# Nanobody edits against the bacterial toxin RelG

Target, toxin RelG: MPPAYRVVSTSHFARDYRTLIKRNPQVIPLIEAMIEALRQDPYNRTKQHRIKKLKGLKVGEGQWRIALGDYRIRYDIVGREVVLYTCKLRREAYRR

Starting nanobody, numbered sequentially: QVQLVESGGSLVQPGGSLRLSCAASGRTSSLQNMGWFRQAPGKEREFVAAIDLSGGSTNYADSAKGRFTLSRDNTKNTVYLQMNSLKPDDTAVYYCAAVLLVIPFTDPDLAAYWGQGTQVTVSS

Backbone model:
Amino acid sequence: MPPAYRVVSTSHFARDYRTLIKRNPQVIPLIEAMIEALRQDPYNRTKQHRIKKLKGLKVGEGQWRIALGDYRIRYDIVGREVVLYTCKLRREAYRR
Amino acid sequence: QVQLVESGGSLVQPGGSLRLSCAASGRTSSLQNMGWFRQAPGKEREFVAAIDLSGGSTNYADSAKGRFTLSRDNTKNTVYLQMNSLKPDDTAVYYCAAVLLVIPFTDPDLAAYWGQGTQVTVSS
Repeated sequence: MPPAYRVVSTSHFARDYRTLIKRNPQVIPLIEAMIEALRQDPYNRTKQHRIKKLKGLKVGEGQWRIALGDYRIRYDIVGREVVLYTCKLRREAYRR
Repeated sequence: QVQLVESGGSLVQPGGSLRLSCAASGRTSSLQNMGWFRQAPGKEREFVAAIDLSGGSTNYADSAKGRFTLSRDNTKNTVYLQMNSLKPDDTAVYYCAAVLLVIPFTDPDLAAYWGQGTQVTVSS
């Protein structure tokens, strides 16, 4: 296999993750699945993932979003790294 | 999806040594950090040591520095905690934990998976 992307988190993502798993530990396998998808195919070249590039955002703001169930991860791609910014419920993703 | 199994906990004399193991099984490719926490009776679970599974860098609590060494065998998804110069204050249940993220892993609330723990008792 070609080298996977290195998926790294921001402190904001870690905070979101901590909040979500304390509230509902069943979110853990969903987050695992999203992270694995991003390790392999963050641009969604295979078209197998619920990934979109969001309009009106700059690099550093999480231009990309992956979804699984009710959960959304915002991220950017910088070289061979995927930088995770937020992890929220669909409703909460629009609140900021 | 991931199981963590600790082993190696025992009764030892002060000044003695122990080696703890934590074997990870299941869908382990998503794990980015593994580490050890411990909990003495009546105390909160506290960080001991963690290792970044991608780069191998380690991080230790102040109480562990110089006495404990964390290492890994990536081919077996196993981490080891070598504990030397053990003191009665090291008596605790030691828990293996794993995290999905590349982050500093010192906060137990970030753990996605926990083992069931292994008892270490340091006593005459």

All structures and binding outcomes here are computational predictions, not measurements.

## L to I at position 101

The binder's L101, in CDR3, rests against target F13 and Y17. With I here, predicted binding is about unchanged, and the starting design remains the current lead. I101 keeps both contacts and adds target S9 and A14, while binder D52 gains a salt bridge to target R6. The aromatic patch appears to accept either aliphatic shape.

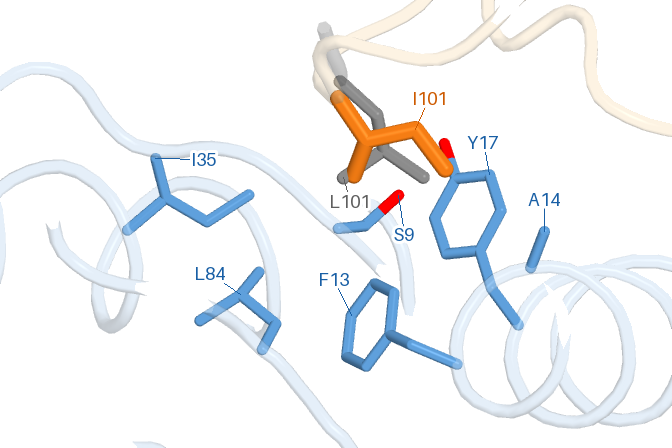
L to I at position 101 near target F13 and Y17, with the old side chain gray, the new one orange and target residues blue. Dashes in these pictures mark polar contacts in a single prediction; the text follows the consensus of the predictions, so the two can differ.

## V to E at position 102, A to Y at position 112

In CDR3, V102 lies against target V8, and A112 grazes target Y17 and I28. This mutant is predicted to bind more weakly and is dropped. It has no reliable modelled pose. A charge beside nonpolar V8 or a bulky ring at 112 could be responsible.

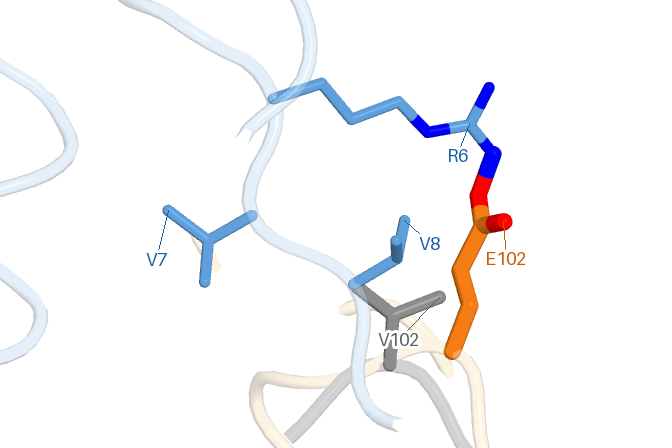
V to E at position 102, with target R6, V7 and V8.

## S to D at position 30, S to K at position 54

S30 in CDR1 hydrogen-bonds to target E32, and S54 in CDR2 brushes target R6. Weaker binding is predicted, so neither edit is kept. No dependable pose emerges, but both edits plausibly bring like charges together: D30 near E32, and K54 near R6.

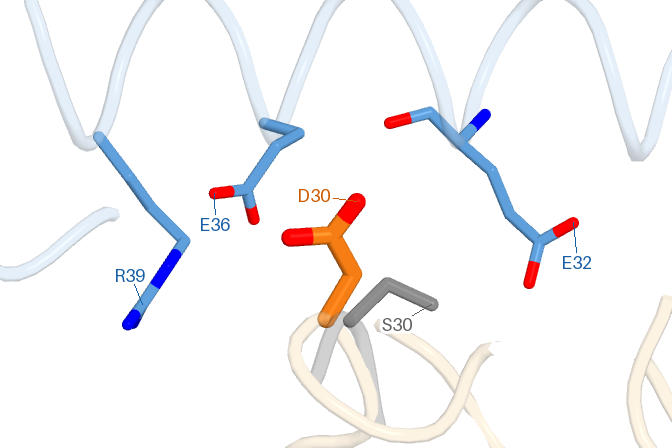
S to D at position 30, overlaid on the earlier design's pose, with target E32, E36 and R39.

## Y to T at position 113

The binder's Y113, in CDR3, hydrogen-bonds to target E32. The mutant is predicted to bind more weakly than the current lead and is discarded. Its placement is uncertain, though T is probably too short for its hydroxyl to reach E32.

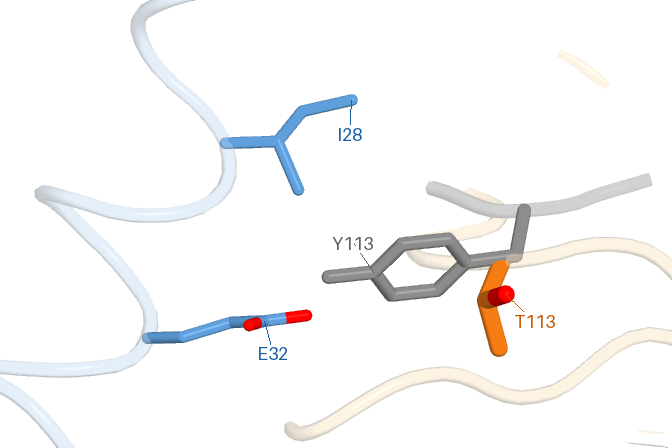
Y to T at position 113, with target I28 and E32.

## S to E at position 54

Binder S54 makes only glancing contact with target R6. The edit leaves predicted binding essentially level and is not adopted. E54 skims target R39 without forming a salt bridge, suggesting that opposite charge alone achieves little here.

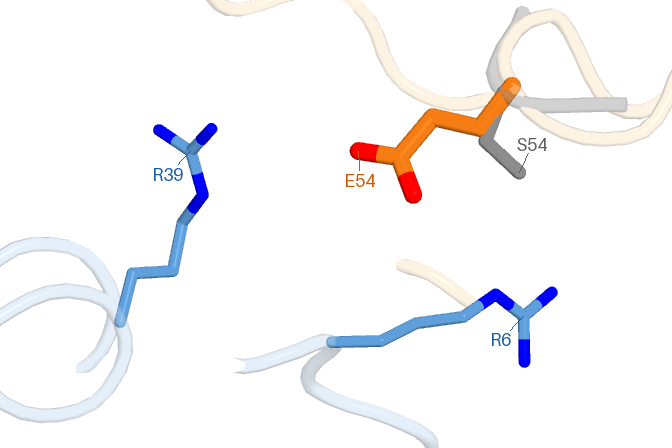
S to E at position 54, with target R6 and R39.

## S to R at position 54, A to E at position 112

Binder S54 sits at the edge of target R6, and A112 lightly meets target Y17 and I28. The pair is predicted to bind more weakly, and the current lead stands. With no trustworthy pose, the reasons are tentative: R54 may repel the target's arginines, and E112 may bring charge to a nonpolar surface.

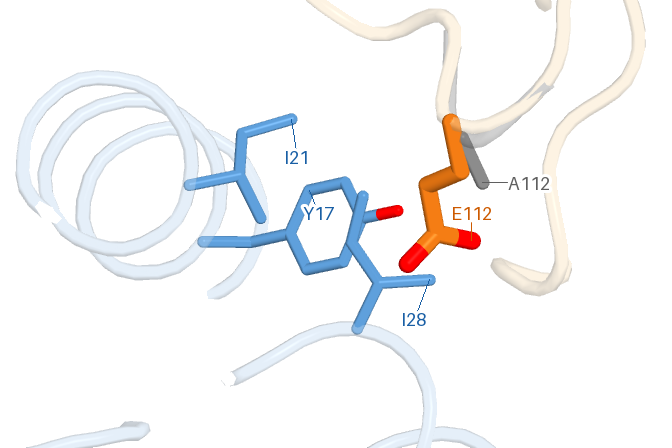
A to E at position 112, overlaid on the earlier design's pose, with target Y17, I21 and I28.

## S to K at position 30, L to M at position 101

Binder S30 hydrogen-bonds to target E32, while L101 contacts target F13 and Y17. This mutant is predicted to bind about as tightly as the current lead, which is retained. K30 forms a salt bridge with E32, M101 adds target S9, and binder D52 pairs with target R6. The edits may simply exchange adequate contacts for comparable ones.

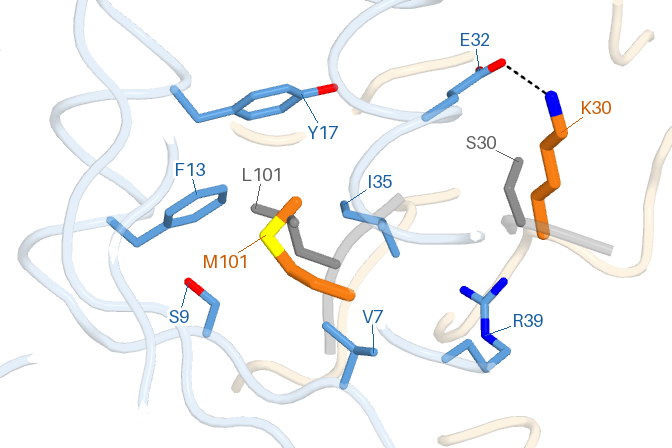
S to K at position 30 and L to M at position 101, with target E32, F13 and Y17.

## D to S at position 109, L to V at position 110

In CDR3, D109 forms salt bridges with target R18 and K22, and L110 leans on target Y17. Predicted binding weakens, and both edits are set aside. The model finds no convincing pose. S cannot supply the negative charge, and the shorter V may fall short of Y17.

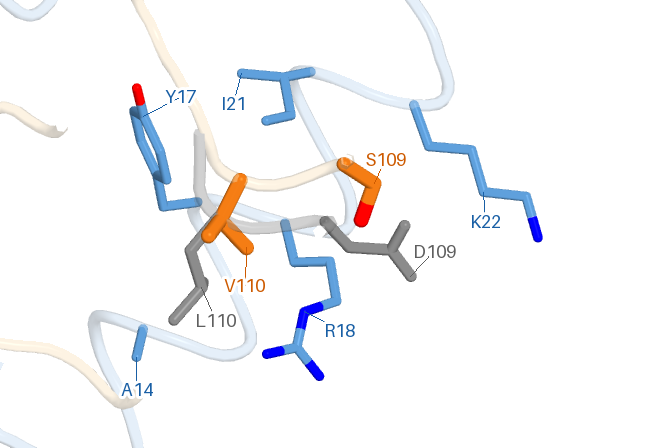
D to S at position 109 and L to V at position 110, with target Y17, R18 and K22.

## V to T at position 99

V99, in CDR3, has no persistent contact with the target. The mutant is predicted to bind much more tightly and becomes the current lead. T99 only brushes target Y17, which hardly explains so large a gain. Its hydroxyl may offer a polar partner for Y17 or help settle the loop.

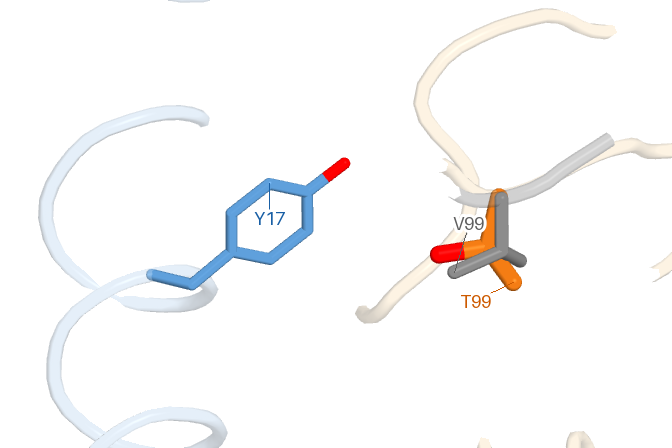
V to T at position 99, with target Y17.

## L to I at position 101, A to V at position 111

Binder L101 now lies against target F13, A14 and Y17, and A111 grazes target I21. Together the edits are predicted to weaken binding, so neither carries forward. I101 trades A14 for S9, V111 still only grazes I21, and the backbone of binder S29 gains a hydrogen bond to target R39. Since I101 was neutral earlier, V111 is a suspect, but the background has also changed.

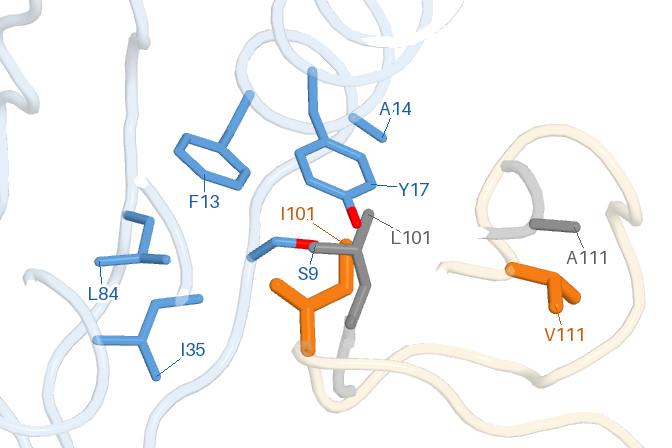
L to I at position 101 and A to V at position 111, with target S9, F13, A14 and Y17.

## A to L at position 112, Y to K at position 113

Binder A112 nestles against target I28, and Y113 hydrogen-bonds to target E32. The mutant is predicted to bind more weakly and is not kept. L112 loses I28 and just reaches target Y17, while K113 holds no lasting contact despite its complementary charge. Fit seems to matter more than charge here.

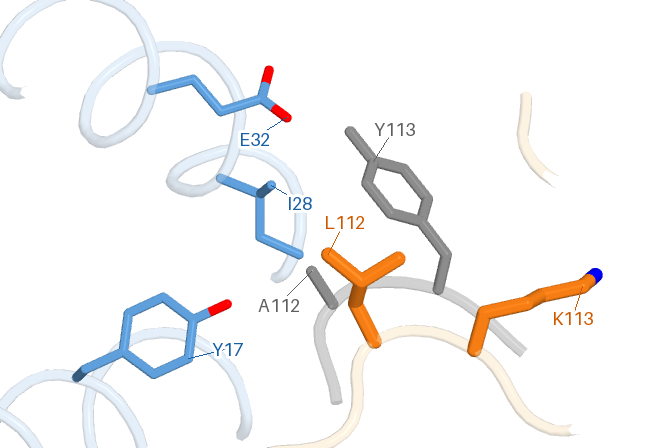
A to L at position 112 and Y to K at position 113, with target Y17, I28 and E32.

## L to V at position 31, F to W at position 105

Neither L31 in CDR1 nor F105 in CDR3 contacts the target consistently. Much tighter binding is predicted, making this mutant the current lead. The new residues also lack stable contacts, but binder V102 now meets target V7, and I103 meets target S9. One or both edits may act indirectly, by shaping the loops.

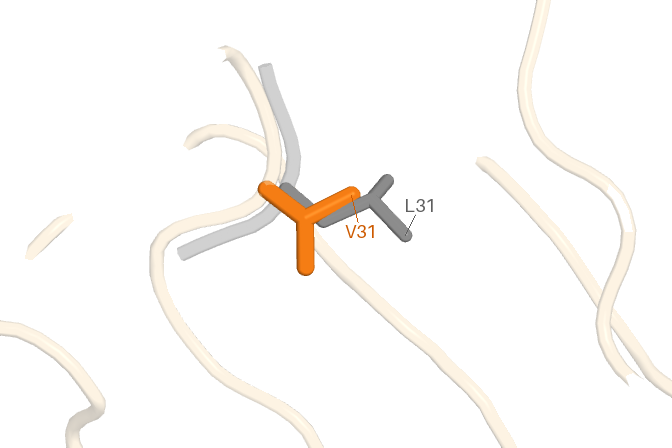
L to V at position 31, with no target residue close enough to be drawn.

## L to F at position 100, I to Q at position 103

In CDR3, L100 sits among target Y17, I31 and E32, and I103 rests on target S9. The mutant is predicted to bind far more weakly and is dropped. F100 additionally reaches target I28 and I35, while Q103 only skims target S9, T10 and A14. Binder L110 loses its backbone hydrogen bond to Y17, and A112 loses I28. The larger ring may displace its neighbours, though Q103 could also contribute.

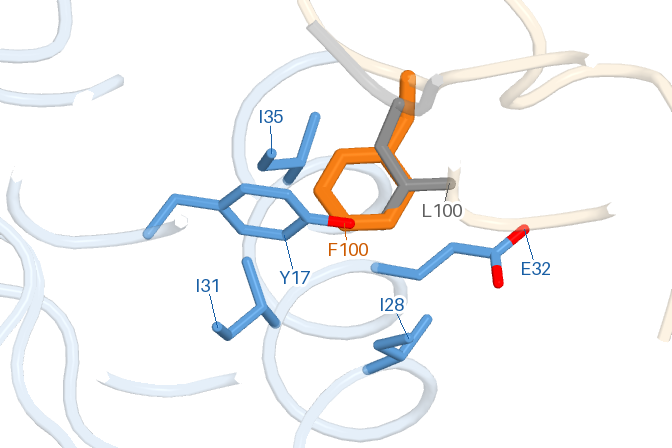
L to F at position 100, with target Y17, I28, I31, E32 and I35.

## D to E at position 52, V to L at position 102

D52 in CDR2 forms a salt bridge with target R6. Binder V102 covers target V7 and V8 and shares a backbone hydrogen bond with target S9. Predicted binding tightens, and the mutant takes over as the current lead. E52 keeps the salt bridge, while L102 preserves the old contacts and adds R6. Longer side chains may reach this strand more comfortably, although their contributions cannot be separated.

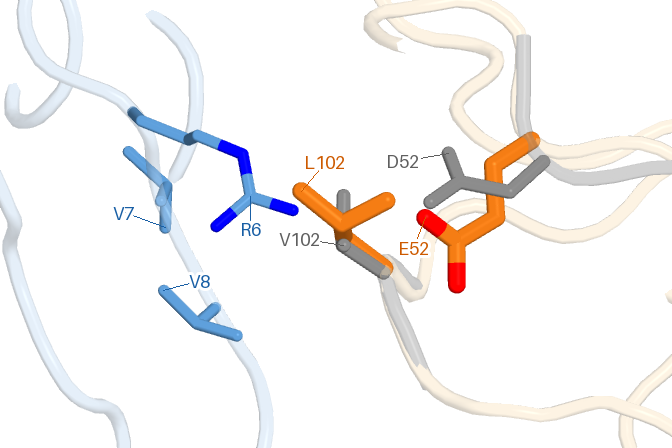
D to E at position 52 and V to L at position 102, with target R6, V7 and V8.

## S to Y at position 54, P to E at position 104

Binder S54 brushes target R6, and P104 in CDR3 has no regular target contact. This mutant is predicted to bind more tightly, and both edits join the current lead. Y54 lies against target P3 and R39, hydrogen-bonds to R39, and bonds to R6 through its backbone. E104 makes no lasting contact.

Binder S29 gains hydrogen bonds to target E36 and R39, and the bond from S30 shifts to the backbone of target E32. The salt bridges from binder E52 to R6 and from D109 to target K22 disappear. The ring plausibly offers surface that the charged residues tried at 54 did not, though E104 may also matter.

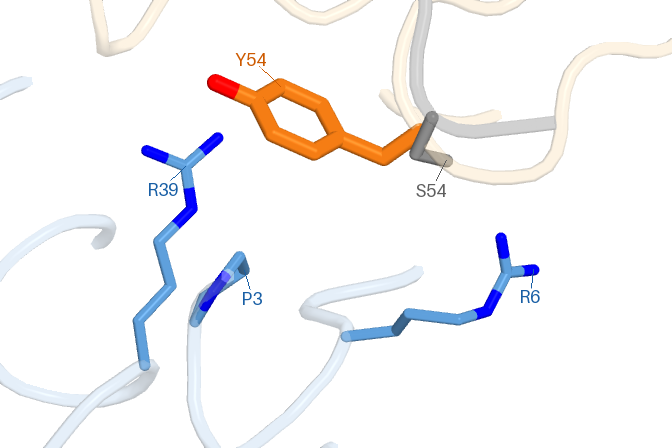
S to Y at position 54, with target P3, R6 and R39.

## L to N at position 101, L to F at position 102

Binder L101 contacts target S9, F13, A14 and Y17, while L102 runs along target R6, V7 and V8. A large loss of binding is predicted, so the current lead is unchanged. N101 moves to the strand, hydrogen-bonding to V7 and S9, and F102 takes over the patch L101 occupied. The loop seems to slip by one residue, perhaps to keep that patch covered by a nonpolar group. Despite some new contacts elsewhere, binder S29 and S30 lose hydrogen bonds to the target helix.

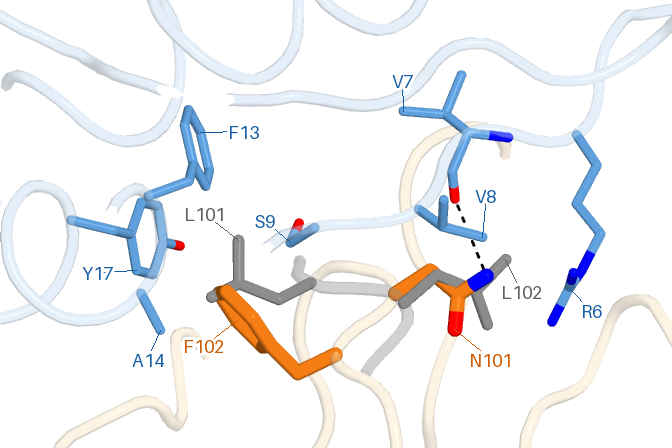
L to N at position 101 and L to F at position 102, with target V7, V8, S9, F13 and Y17.

## L to F at position 101, D to Y at position 107

Binder L101 occupies the patch around target F13 and Y17, and D107 in CDR3 forms a salt bridge with target R18. The mutant is predicted to bind much more weakly and is discarded. F101 gains target I35 but loses A14. Y107 only grazes R18, which pairs with binder D109 instead, and binder S29 and S30 lose their bonds to target E36. Crowding by F101, the missing charge at 107, or both may explain the decline.

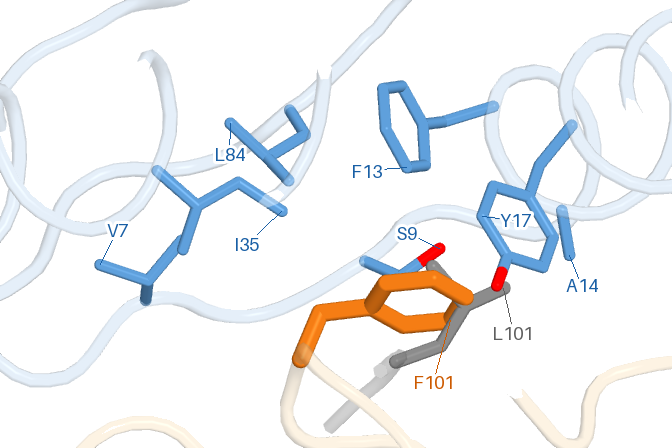
L to F at position 101, with target F13, A14, Y17 and I35.

## Y to S at position 54, I to V at position 103

Binder Y54 engages target P3, R6 and R39, and I103 rests on target S9. The prediction is for weaker binding, and the current lead stays. V103 keeps S9, but S54 has no stable contact. Binder S29 loses its bonds to target E36 and R39, although D109 regains target K22. This supports a role for Y54 without isolating it.

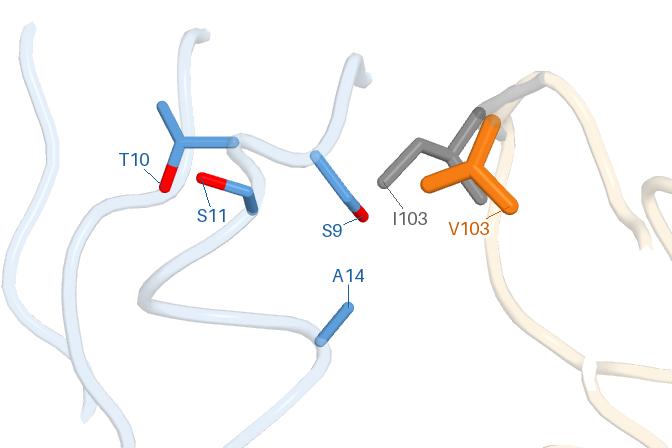
I to V at position 103, with target S9, T10, S11 and A14.

## The final design and what the predictions favor

The best design overall: QVQLVESGGSLVQPGGSLRLSCAASGRTSSVQNMGWFRQAPGKEREFVAAIELYGGSTNYADSAKGRFTLSRDNTKNTVYLQMNSLKPDDTAVYYCAATLLLIEWTDPDLAAYWGQGTQVTVSS

It carries V31, E52, Y54, T99, L102, E104 and W105, and is predicted to bind far more tightly than the start, with a confidently modelled interface.

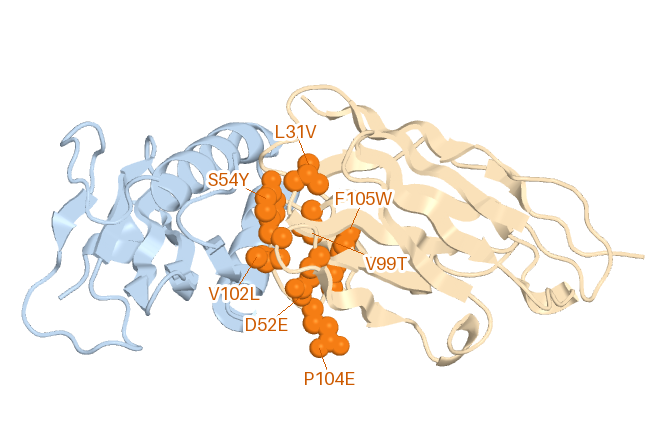
The final complex, with the target pale blue, the binder pale orange and side chains that differ from the start as orange spheres.

The predictions favor an aliphatic CDR3 core. Binder L100, L101 and L110 surround target Y17, with L101 also covering F13, while L102 and I103 follow the target strand from R6 to S9. Position 101 tolerates I or M in the starting background. A small hydroxyl-bearing residue suits position 99, where T hydrogen-bonds to Y17 in the final model.

Around this core, the favored binder residues are acidic D107 and D109 by target R18, small A112 against target I28, and Y113 reaching target E32. Y54 and the polar S29, S30 and Q32 together engage the region around target E36 and R39. Positions without direct contact, such as 31 and 105, can also matter.

The predictions disfavor shortening Y113. Mostly on the evidence of paired edits, they also argue against F at 100 to 102, polar replacements in the core, larger residues at 112, loss of the acids near R18, and like charges facing each other at 30 or 54. Extra contacts alone do not ensure tighter predicted binding.